The surface this antibody has to cover is rich in positive charge. Four arginines crowd one patch, and tryptophans and tyrosines lie beside them, with a short nonpolar strand close by. The target is a DUF2255 family protein from Aeromicrobium. Nothing here was tested at the bench: the structures and the binding outcomes all come from computation.

Target: MSSENTTLVDEAGRSDEVTISGVGQPPDQVPIWIVKSGNDLYVRSYRGPTGRWYRRVREAGQAMLGIGGRQLEVRVEPVGDHDQAAINAAYVHKYGHYGPAYIGPMTSEDVVSTTLRLVPQ

The arginines are R47, R52, R55 and R56. The aromatic residues are W33, Y46, W53, Y98 and Y102, and the strand is V30, P31 and I32. The binder is an antibody Fv, numbered sequentially along each chain.

Starting antibody, heavy-chain then light-chain: VH: QVQLVQSGAEVKKPGASVKVSCKASGYTSDDYFRHWVRQAPGQGLEWMGETLLETGETTYNEKFKGKATMTRDTSTSTAYMELSSLRSEDTAVYYCTITEDDDTPFAYWGQGTLVTVSS VL: DIVMTQTPLSLSVTPGQPASISCRSSQSLISGMFQNNLEWYLQKPGQSPKLLIYKGSNRASGVPDRFSGSGSGTGFTLKISRVEAEDVGVYYCFQNLFHPPTFGGGTKLEIK

Modelled complex:
Amino acid sequence: MSSENTTLVDEAGRSDEVTISGVGQPPDQVPIWIVKSGNDLYVRSYRGPTGRWYRRVREAGQAMLGIGGRQLEVRVEPVGDHDQAAINAAYVHKYGHYGPAYIGPMTSEDVVSTTLRLVPQ
Amino acid sequence: QVQLVQSGAEVKKPGASVKVSCKASGYTSDDYFRHWVRQAPGQGLEWMGETLLETGETTYNEKFKGKATMTRDTSTSTAYMELSSLRSEDTAVYYCTITEDDDTPFAYWGQGTLVTVSS
Amino acid sequence: DIVMTQTPLSLSVTPGQPASISCRSSQSLISGMFQNNLEWYLQKPGQSPKLLIYKGSNRASGVPDRFSGSGSGTGFTLKISRVEAEDVGVYYCFQNLFHPPTFGGGTKLEIK
């Protein structure tokens, strides 16, 4: 991983939101929440499995991540059940201050099932 | 300029089926969702479902599962909705509309297709 | 399903006078950076619906500035500062945050 990619991964982990777009779409289509857990980035669809950006990027296996005006191409990987506890904790830690009306859905069963690992390319 | 053109009005008997089409122009890819919205005479608007044109993946409003079948033909940028086992309460105008993603509103609408079911 | 409740069901307004239409959702429509996921549409007689307002308060392209949207969370208002004859039709609020997307029941605007 390039030093620029490492910097962007760390910046995404600190940013309150980033954008996600399909490769080939105009940049900065959909604002989303993002967490860093370990050295990896994770996103979830707050609309659950019916989220349009989620269905698009999961089907394509790739996406463009907008971070502070810069773009990072990522590979998209679904996450299995056993990894979810650390990712849930990362969401609660980063976003829990907004209160249960906002963070509660993000850790609900339907939304957890949409968890994607983003791997810089 | 984005345009959505729907197939013409249909008159059907109860028990028949109908297939409504919605052709998009002004887009450069199939990376968009096509939506269907129902309006019965004198009534409000009701979202029926959506299809991602690139993949054919469809999400239905549960109310219309079994009644509506949504498909597409990417070579013509056309979405289809077939209504089966028609009844008089299926009489309505059926609109198509389009979104790129979760944050985009319905800025472009087809002209609507009147389906009349009468005995 | 999210219930979108509009009031009034109809109103009759003298040209040049203001109008106000309310929409209440059964759940908060705030997501992300406190964006309100509420849209307003106008369906003029015999026409397809037309987008007026998105994200609670943003006017769509070509919509006159006499139209304004306000509100947050569960309560939203569409205002027309000076009603004109071309504003006749049915106004719908709409949410597409929660599945299935749902419209309000509509508010019919007529001229006195």
């Amino acid at each position: 991983m390039s030093s620029e990619n490492t910097t962007l991964v760390d910046e995404a982990g600190r940013s309150d939101e980033v954008t996600i777009s399909g490769v080939g779409q105009p940049p900065d289509q959909v604002p989303i929440w993002i967490v860093k857990s370990g050295n990896d980035l994770y996103v979830r669809s707050y609309r659950g499995p019916t989220g349009r950006w989620y269905r698009r990027v999961r089907e394509a296996g790739q996406a463009m991540l907008g971070i502070g005006g810069r773009q990072l191409e990522v590979r998209v990987e679904p996450v299995g059940d056993h990894d979810q506890a650390a990712i849930n904790a990362a969401y609660v830690h980063k976003y829990g201050h907004y209160g249960p009306a906002y963070i509660g859905p993000m850790t609900s069963e339907d939304v957890v099932s949409t968890t994607l690992r983003l791997v810089p390319q | 300029q984005v345009q959505l053109v729907q197939s013409g009005a249909e008159v059907k008997k109860p028990g028949a089926s109908v297939k409504v089409s919605c052709k998009a122009s002004g887009y450069t890819s199939d990376d968009y969702f096509r939506h269907w919205v129902r309006q019965a005479p004198g009534q409000g608007l009701e979202w029926m479902g959506e299809t991602l044109l690139e993949t054919g993946e469809t999400t239905y409003n549960e109310k219309f599962k079994g009644k509506a079948t949504m498909t597409r033909d990417t070579s013509t940028s056309t979405a289809y909705m077939e209504l089966s086992s028609l009844r008089s309460e299926d009489t309505a105008v059926y609109y198509c509309t389009i979104t790129e993603d979760d944050d985009t509103p319905f800025a472009y609408w087809g002209q609507g297709t009147l389906v009349t079911v009468s005995s | 399903d999210i219930v979108m409740t509009q009031t009034p069901l109809s109103l009759s307004v003298t040209p040049g006078q203001p109008a106000s239409i309310s929409c209440r959702s059964s759940q908060s429509l705030i997501s992300g950076m406190f964006q309100n996921n509420l849209e307003w549409y106008l369906q003029k007689p015999g026409q397809s619906p037309k987008l007026l307002i998105y994200k609670g308060s943003n006017r769509a392209s070509g919509v006159p500035d006499r139209f304004s949207g306000s509100g947050s969370g569960t309560g939203f208002t569409l205002k027309i500062s000076r009603v004109e004859a071309e504003d006749v039709g049915v106004y719908y609020c709409f949410q597409n945050l929660f599945h299935p997307p749902t419209f309000g029941g509509g508010t019919k605007l007529e001229i006195k």

The model cannot place this antibody on the target with confidence, so its contacts are unknown. It is the first template. Substitutions are carried forward only when a design ranks better than the template of the moment.

## Design 1: heavy-chain D102E + light-chain S31N

Heavy-chain D102E, in CDR-H3, and light-chain S31N, in CDR-L1, together rank worse than the template, a predicted loss. D102E keeps the negative charge on a longer side chain, and S31N swaps one small polar group for a larger one. Neither version has a trustworthy placement, so contacts cannot explain the result. The template stays.

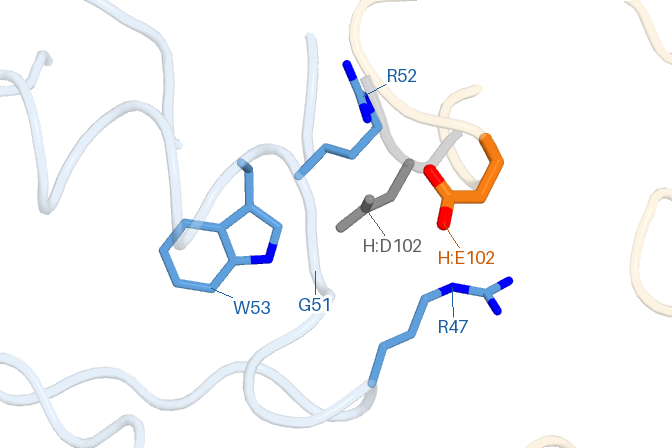
Heavy-chain D102E, with the old side chain in gray, the new one in orange, and target residues R47, G51, R52 and W53 in blue. Dashes in these pictures mark polar contacts in a single prediction; the description keeps to bonds found in a majority of the models.

## Design 2: heavy-chain D102Y + light-chain M33F

With heavy-chain D102Y and light-chain M33F, predicted affinity is again lower than the template's. The first substitution trades a negative charge for an aromatic ring in CDR-H3; the second puts a ring in place of a flexible nonpolar chain in CDR-L1. Losing an acid may hurt against so many arginines, but without a reliable pose that is only a guess. The template is unchanged.

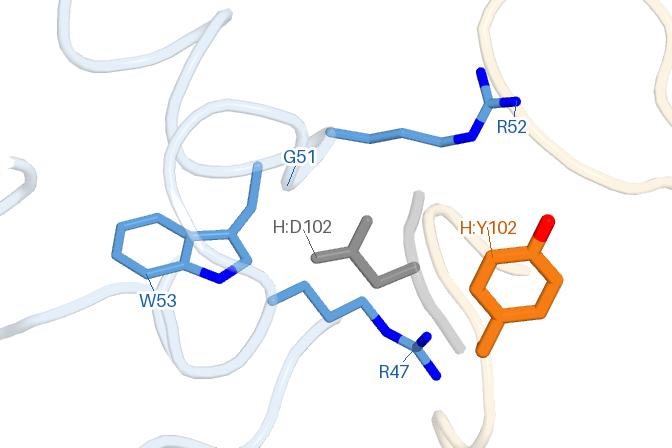
Heavy-chain D102Y beside target residues R47, G51, R52 and W53.

## Design 3: heavy-chain F33D + heavy-chain D103W

Heavy-chain F33D, in CDR-H1, and heavy-chain D103W, in CDR-H3, are computed to be unfavorable as a pair. One turns an aromatic residue into an acid, and the other does the reverse. The model still offers no dependable contacts before or after, so the cause stays open, and the starting antibody remains the template.

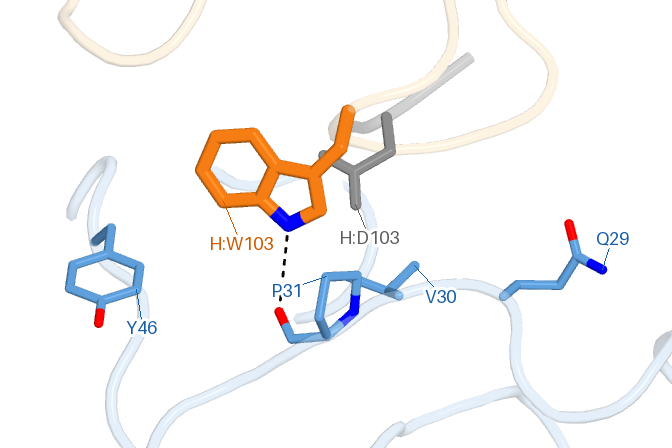
Heavy-chain D103W beside target residues Q29, V30, P31 and Y46.

## Design 4: heavy-chain E57D + light-chain G32P

Heavy-chain E57D, in CDR-H2, joined with light-chain G32P, in CDR-L1, ranks far better, a large predicted gain. Now there is an interface to read. Heavy-chain D57 forms a salt bridge with target R55, and light-chain P32 rests against W33 and Y46. Proline probably helps by giving these aromatic residues a nonpolar surface that glycine lacks, though the pair was never separated. This design becomes the template.

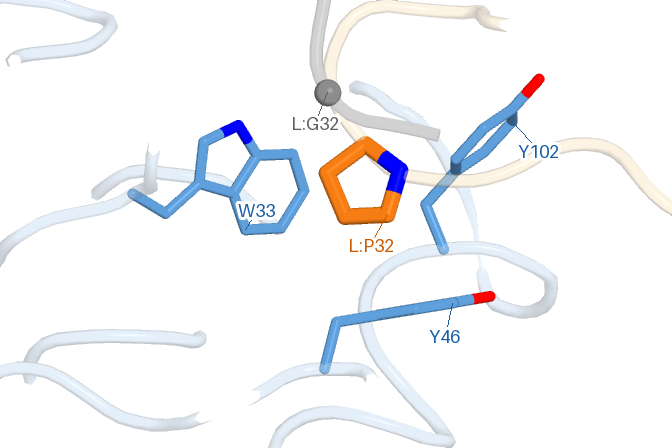
Light-chain G32P beside target residues W33, Y46 and Y102.

## Design 5: heavy-chain T58S + light-chain P32R + light-chain F34G

Heavy-chain T58S, light-chain P32R and light-chain F34G bring a large predicted loss. In the template, T58 only grazes target R55, while P32 covers W33 and Y46 and F34 lies against Y98 and Y102. In the new design none of the three is placed confidently. Glycine has no side chain to replace the phenylalanine ring, which may be part of the trouble. The template holds.

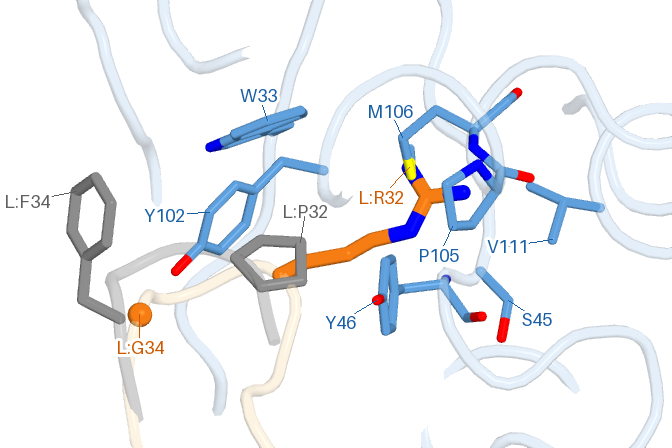
Light-chain P32R and F34G, laid onto the earlier design's pose, with target residues W33, S45, Y46, Y102, P105, M106 and V111.

## Design 6: heavy-chain D57N + light-chain H99G

Heavy-chain D57N with light-chain H99G, the latter in CDR-L3, ranks worse than the template in the predictions. N57 still reaches target R55 through hydrogen bonds from both its backbone and its side chain, but the salt bridge is gone. H99 had covered T50, and G99 keeps no lasting contact. Heavy-chain D31 also loses its packing against R56. Asparagine is neutral, so a weaker hold on arginine is a likely contributor. The template stays.

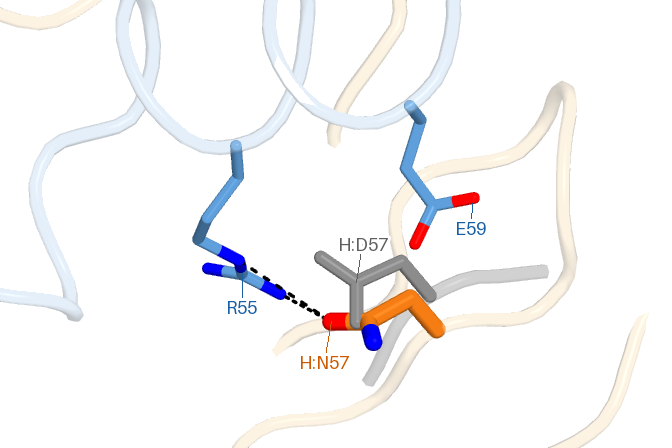
Heavy-chain D57N beside target residues R55 and E59.

## Design 7: heavy-chain Y32I + heavy-chain D57F

For heavy-chain Y32I plus heavy-chain D57F, predicted affinity decreases sharply. Y32, in CDR-H1, has no lasting target contact in the template, whereas D57 holds its salt bridge with R55. After the change the model places neither residue reliably. Phenylalanine carries no charge to answer the arginine, which probably matters here. The design is dropped.

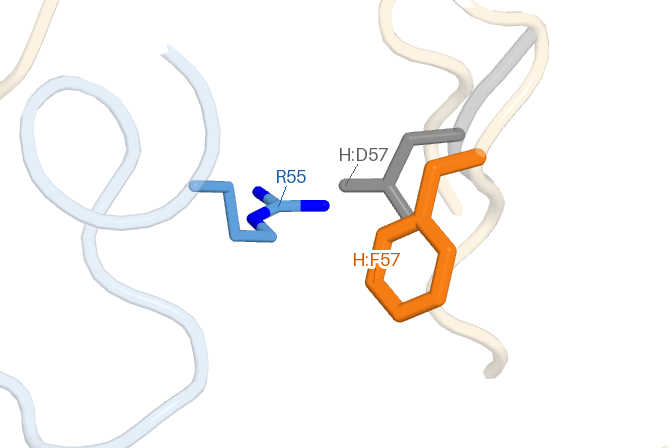
Heavy-chain D57F beside target residue R55.

## Design 8: heavy-chain E100W + light-chain I30E

Heavy-chain E100W and light-chain I30E together rank far worse in the predictions. E100, in CDR-H3, meets target R56 through a backbone hydrogen bond, and I30, in CDR-L1, packs against Y102. Both contacts vanish along with a believable pose. Putting a charged glutamate where a nonpolar side chain met an aromatic one looks costly, but the tryptophan cannot be cleared by this result. The template remains.

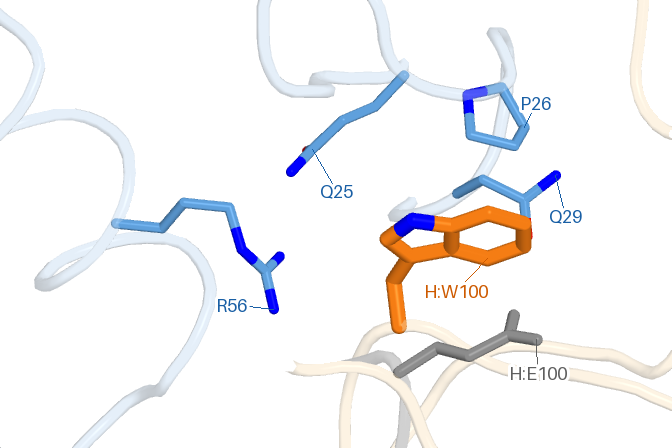
Heavy-chain E100W beside target residues Q25, P26, Q29 and R56.

## Design 9: light-chain F34S + light-chain L97H

Light-chain F34S and light-chain L97H give a predicted loss. F34 had lain against target Y98 and Y102, and S34 finds no steady partner. L97, in CDR-L3, touches Y46 and R47, but H97 keeps only Y46. Light-chain N37 also loses its hydrogen bond to R47. Serine is probably too small and polar to stand in for phenylalanine beside two tyrosines. The template is kept.

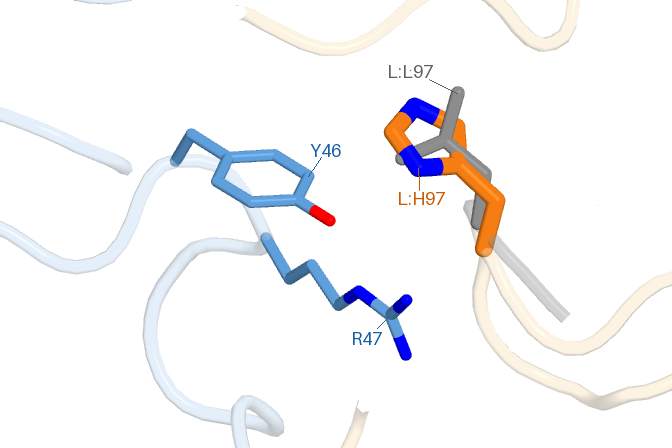
Light-chain L97H beside target residues Y46 and R47.

## Design 10: light-chain S31N + light-chain M33P

Light-chain S31N, seen earlier in another pairing, and light-chain M33P rank better than the template, a predicted gain. N31 still rests on target Y46, as S31 did. P33 keeps M33's contacts with E17, P31 and I32 and adds W33. Elsewhere, the side chain of heavy-chain D102 gains a hydrogen bond to the backbone of W53, and light-chain P32 reaches Y102. The added nonpolar contact with W33 may help. Both substitutions enter the new template.

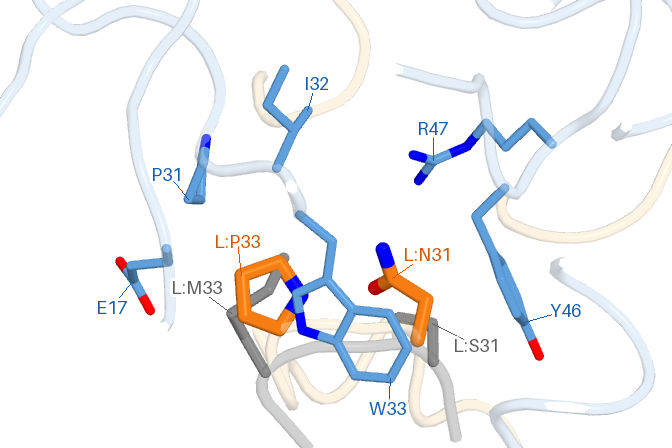
Light-chain S31N and M33P beside target residues E17, P31, I32, W33, Y46 and R47.

## Design 11: light-chain F98L + light-chain H99A + light-chain P101D

Three CDR-L3 substitutions, light-chain F98L, H99A and P101D, are computed to be unfavorable together. Yet D101 gains a salt bridge with target R52, which P101 hardly met, and L98 now touches R47, where F98 had no steady contact. Against that, A99 only skims T50, N96 loses its hydrogen bond to R52, and L97 trades packing on R47 for a backbone hydrogen bond. Heavy-chain D103 gains V30 and light-chain Q35 gains P31, but heavy-chain D102 leaves G51. This mixed ledger does not explain the loss. The template stays.

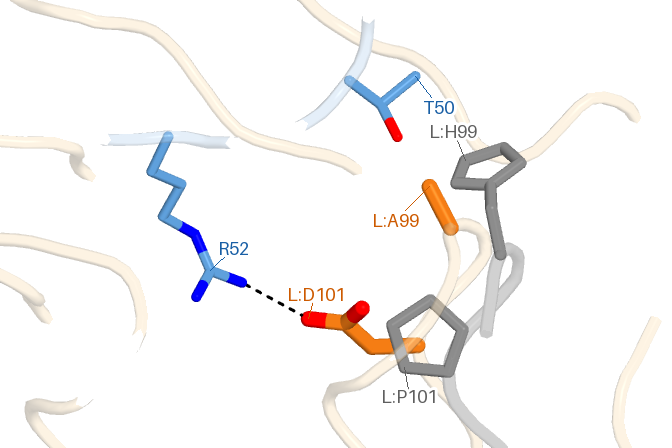
Light-chain H99A and P101D beside target residues T50 and R52.

## Design 12: light-chain N31W + light-chain P33V + light-chain Q35I

Light-chain N31W, P33V and Q35I, all in CDR-L1, rank far worse in the predictions. W31 gathers contacts with target W33, Y46 and M106, but V33 abandons E17, P31, I32 and W33 for Y98. I35 loses Q35's faint touch on P31. Light-chain P32 leaves Y46 and Y102, and heavy-chain D102 drops its hydrogen bond to the W53 backbone. The bulk of tryptophan may be crowding its neighbors. The template is unchanged.

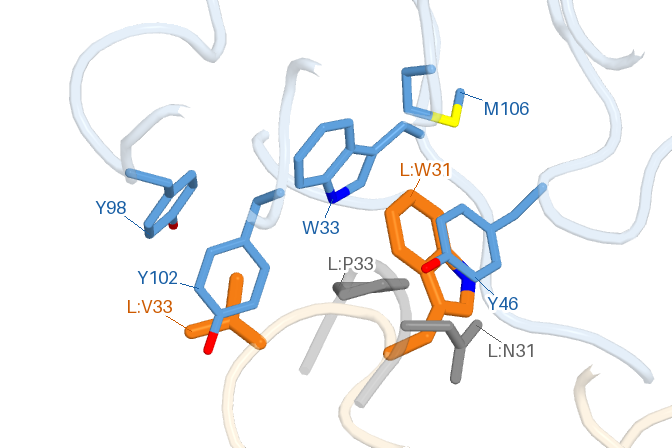
Light-chain N31W and P33V, with the old binder laid onto the new pose and target residues W33, Y46, Y98, Y102 and M106.

## Design 13: heavy-chain D57N + light-chain P33L + light-chain F34G

Heavy-chain D57N, light-chain P33L and light-chain F34G make for a large predicted loss. N57 hydrogen-bonds target R55 and E59, without the salt bridge. L33 keeps E17, P31 and W33 but not I32, and G34 gives up W33 and Y98, just brushing Y102. Heavy-chain E50, T55 and D103 gain contacts with R55, E59 and R47 respectively. Still, D102 loses the W53 backbone and light-chain P32 loses Y102. The missing aromatic ring at position 34 may outweigh the new polar contacts. The template holds.

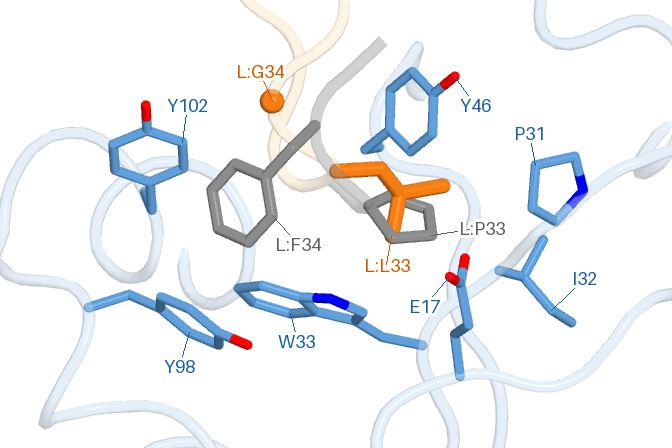
Light-chain P33L and F34G beside target residues E17, P31, I32, W33, Y46, Y98 and Y102.

## Design 14: heavy-chain E100W + heavy-chain D103N + light-chain P33V

With heavy-chain E100W, heavy-chain D103N and light-chain P33V, predicted affinity is far lower. The template has E100's backbone hydrogen bond to target R56, D103's light touch on Q29, V30 and P31, and P33's broad packing on E17, P31, I32 and W33. None of these survives in a pose the model trusts. The contacts do not say which substitution is responsible, and the template stands.

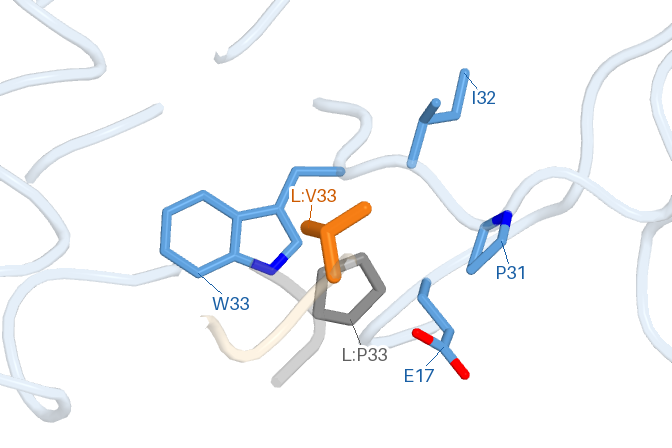
Light-chain P33V beside target residues E17, P31, I32 and W33.

## Design 15: heavy-chain D57Y + heavy-chain E100R

Heavy-chain D57Y plus heavy-chain E100R ranks worse, by prediction. Y57 still lies against target R55 but cannot form the salt bridge. R100 finds a new one with D28, while the backbone hydrogen bond to R56 disappears, as does another from heavy-chain D31. Replacing two acids on an arginine-rich surface is plausibly unhelpful. The template is kept.

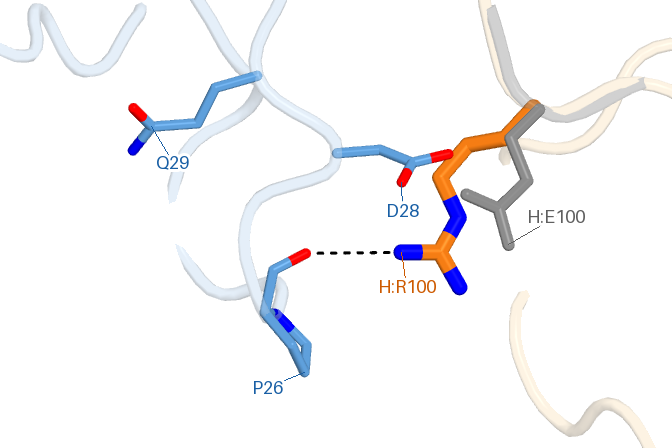
Heavy-chain E100R beside target residues P26, D28 and Q29.

## Design 16: heavy-chain E100W + heavy-chain D103N + light-chain P101D

Heavy-chain E100W, heavy-chain D103N and light-chain P101D are computed to be favorable together, and this design ranks better than the template. W100 keeps the backbone hydrogen bond to target R56, the N103 side chain bonds to the backbone of Q29, and light-chain D101 forms a salt bridge with R52. Heavy-chain F33 and L52 now pack against R56, and light-chain Q35 meets P31. The cost is heavy-chain D101's contacts with W53 and its salt bridge with R56. The new acid opposite R52 may help offset that. All three substitutions join the template.

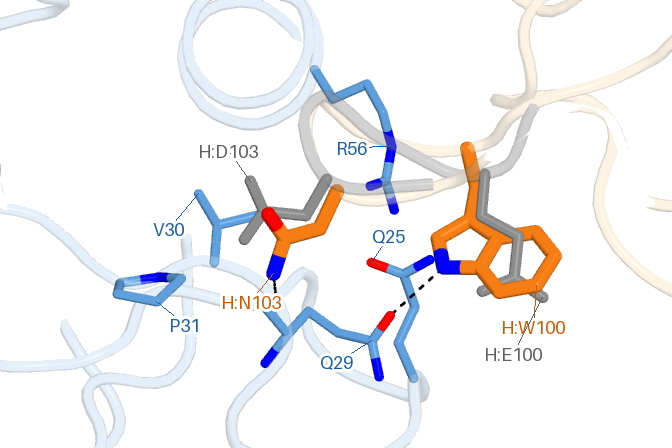
Heavy-chain E100W and D103N beside target residues Q25, Q29, V30, P31 and R56.

## Design 17: heavy-chain D101E + light-chain P32G

Heavy-chain D101E and light-chain P32G, which restores the starting glycine, rank far worse in the predictions. D101 packs against target V30 in the template, and P32 covers W33 and Y46. The model places neither replacement confidently. Glycine removes the nonpolar surface facing two aromatic residues, a probable part of the loss. The template stays as it was.

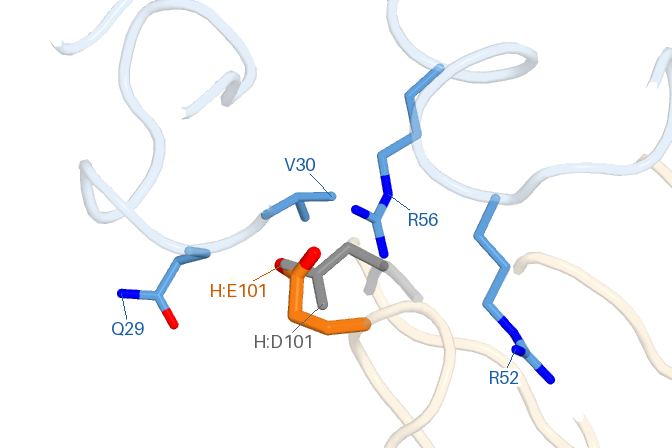
Heavy-chain D101E beside target residues Q29, V30, R52 and R56.

## Where the template ends up

The best design overall is the sixteenth, whose predicted affinity is far higher than the starting antibody's.

Final antibody, heavy-chain then light-chain: VH: QVQLVQSGAEVKKPGASVKVSCKASGYTSDDYFRHWVRQAPGQGLEWMGETLLETGDTTYNEKFKGKATMTRDTSTSTAYMELSSLRSEDTAVYYCTITWDDNTPFAYWGQGTLVTVSS VL: DIVMTQTPLSLSVTPGQPASISCRSSQSLINPPFQNNLEWYLQKPGQSPKLLIYKGSNRASGVPDRFSGSGSGTGFTLKISRVEAEDVGVYYCFQNLFHPDTFGGGTKLEIK

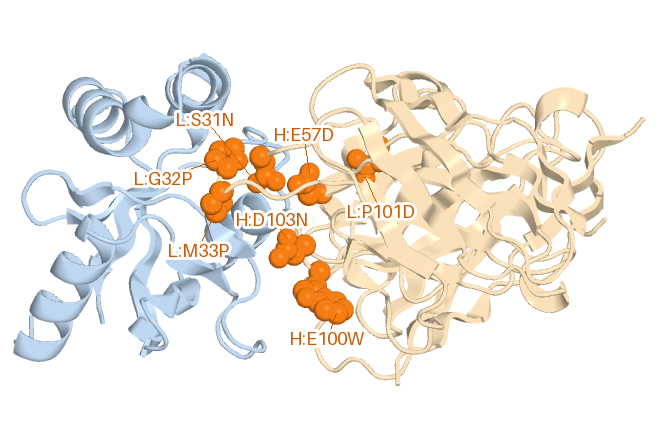
The whole final complex, target in pale blue and binder in pale orange, with side chains that differ from the start as orange spheres.

## What this surface wants

The predictions favor acids facing the arginines. In the final model, heavy-chain D31 pairs with target R56, E50 with R52 and R55, D57 with R55, and D102 with R47, while light-chain D101 pairs with R52. Asparagine, phenylalanine and tyrosine at heavy-chain 57 all appear in losing designs, always with other substitutions. Light-chain D101 appears in one losing design and one winning design, so its support is weaker.

The light-chain's CDR-L1 needs nonpolar bulk of the right size. Proline is favored at 32 and 33, and phenylalanine at 34, against W33, Y46, Y98, Y102 and the P31 strand. Arginine or glycine at 32, valine or leucine at 33, and glycine or serine at 34 are best avoided, though none was tried alone. Asparagine at 31 is acceptable in the right company; tryptophan there is a risk.

Heavy-chain W100 loses in two combinations and wins in a third, so it should be judged with its neighbors.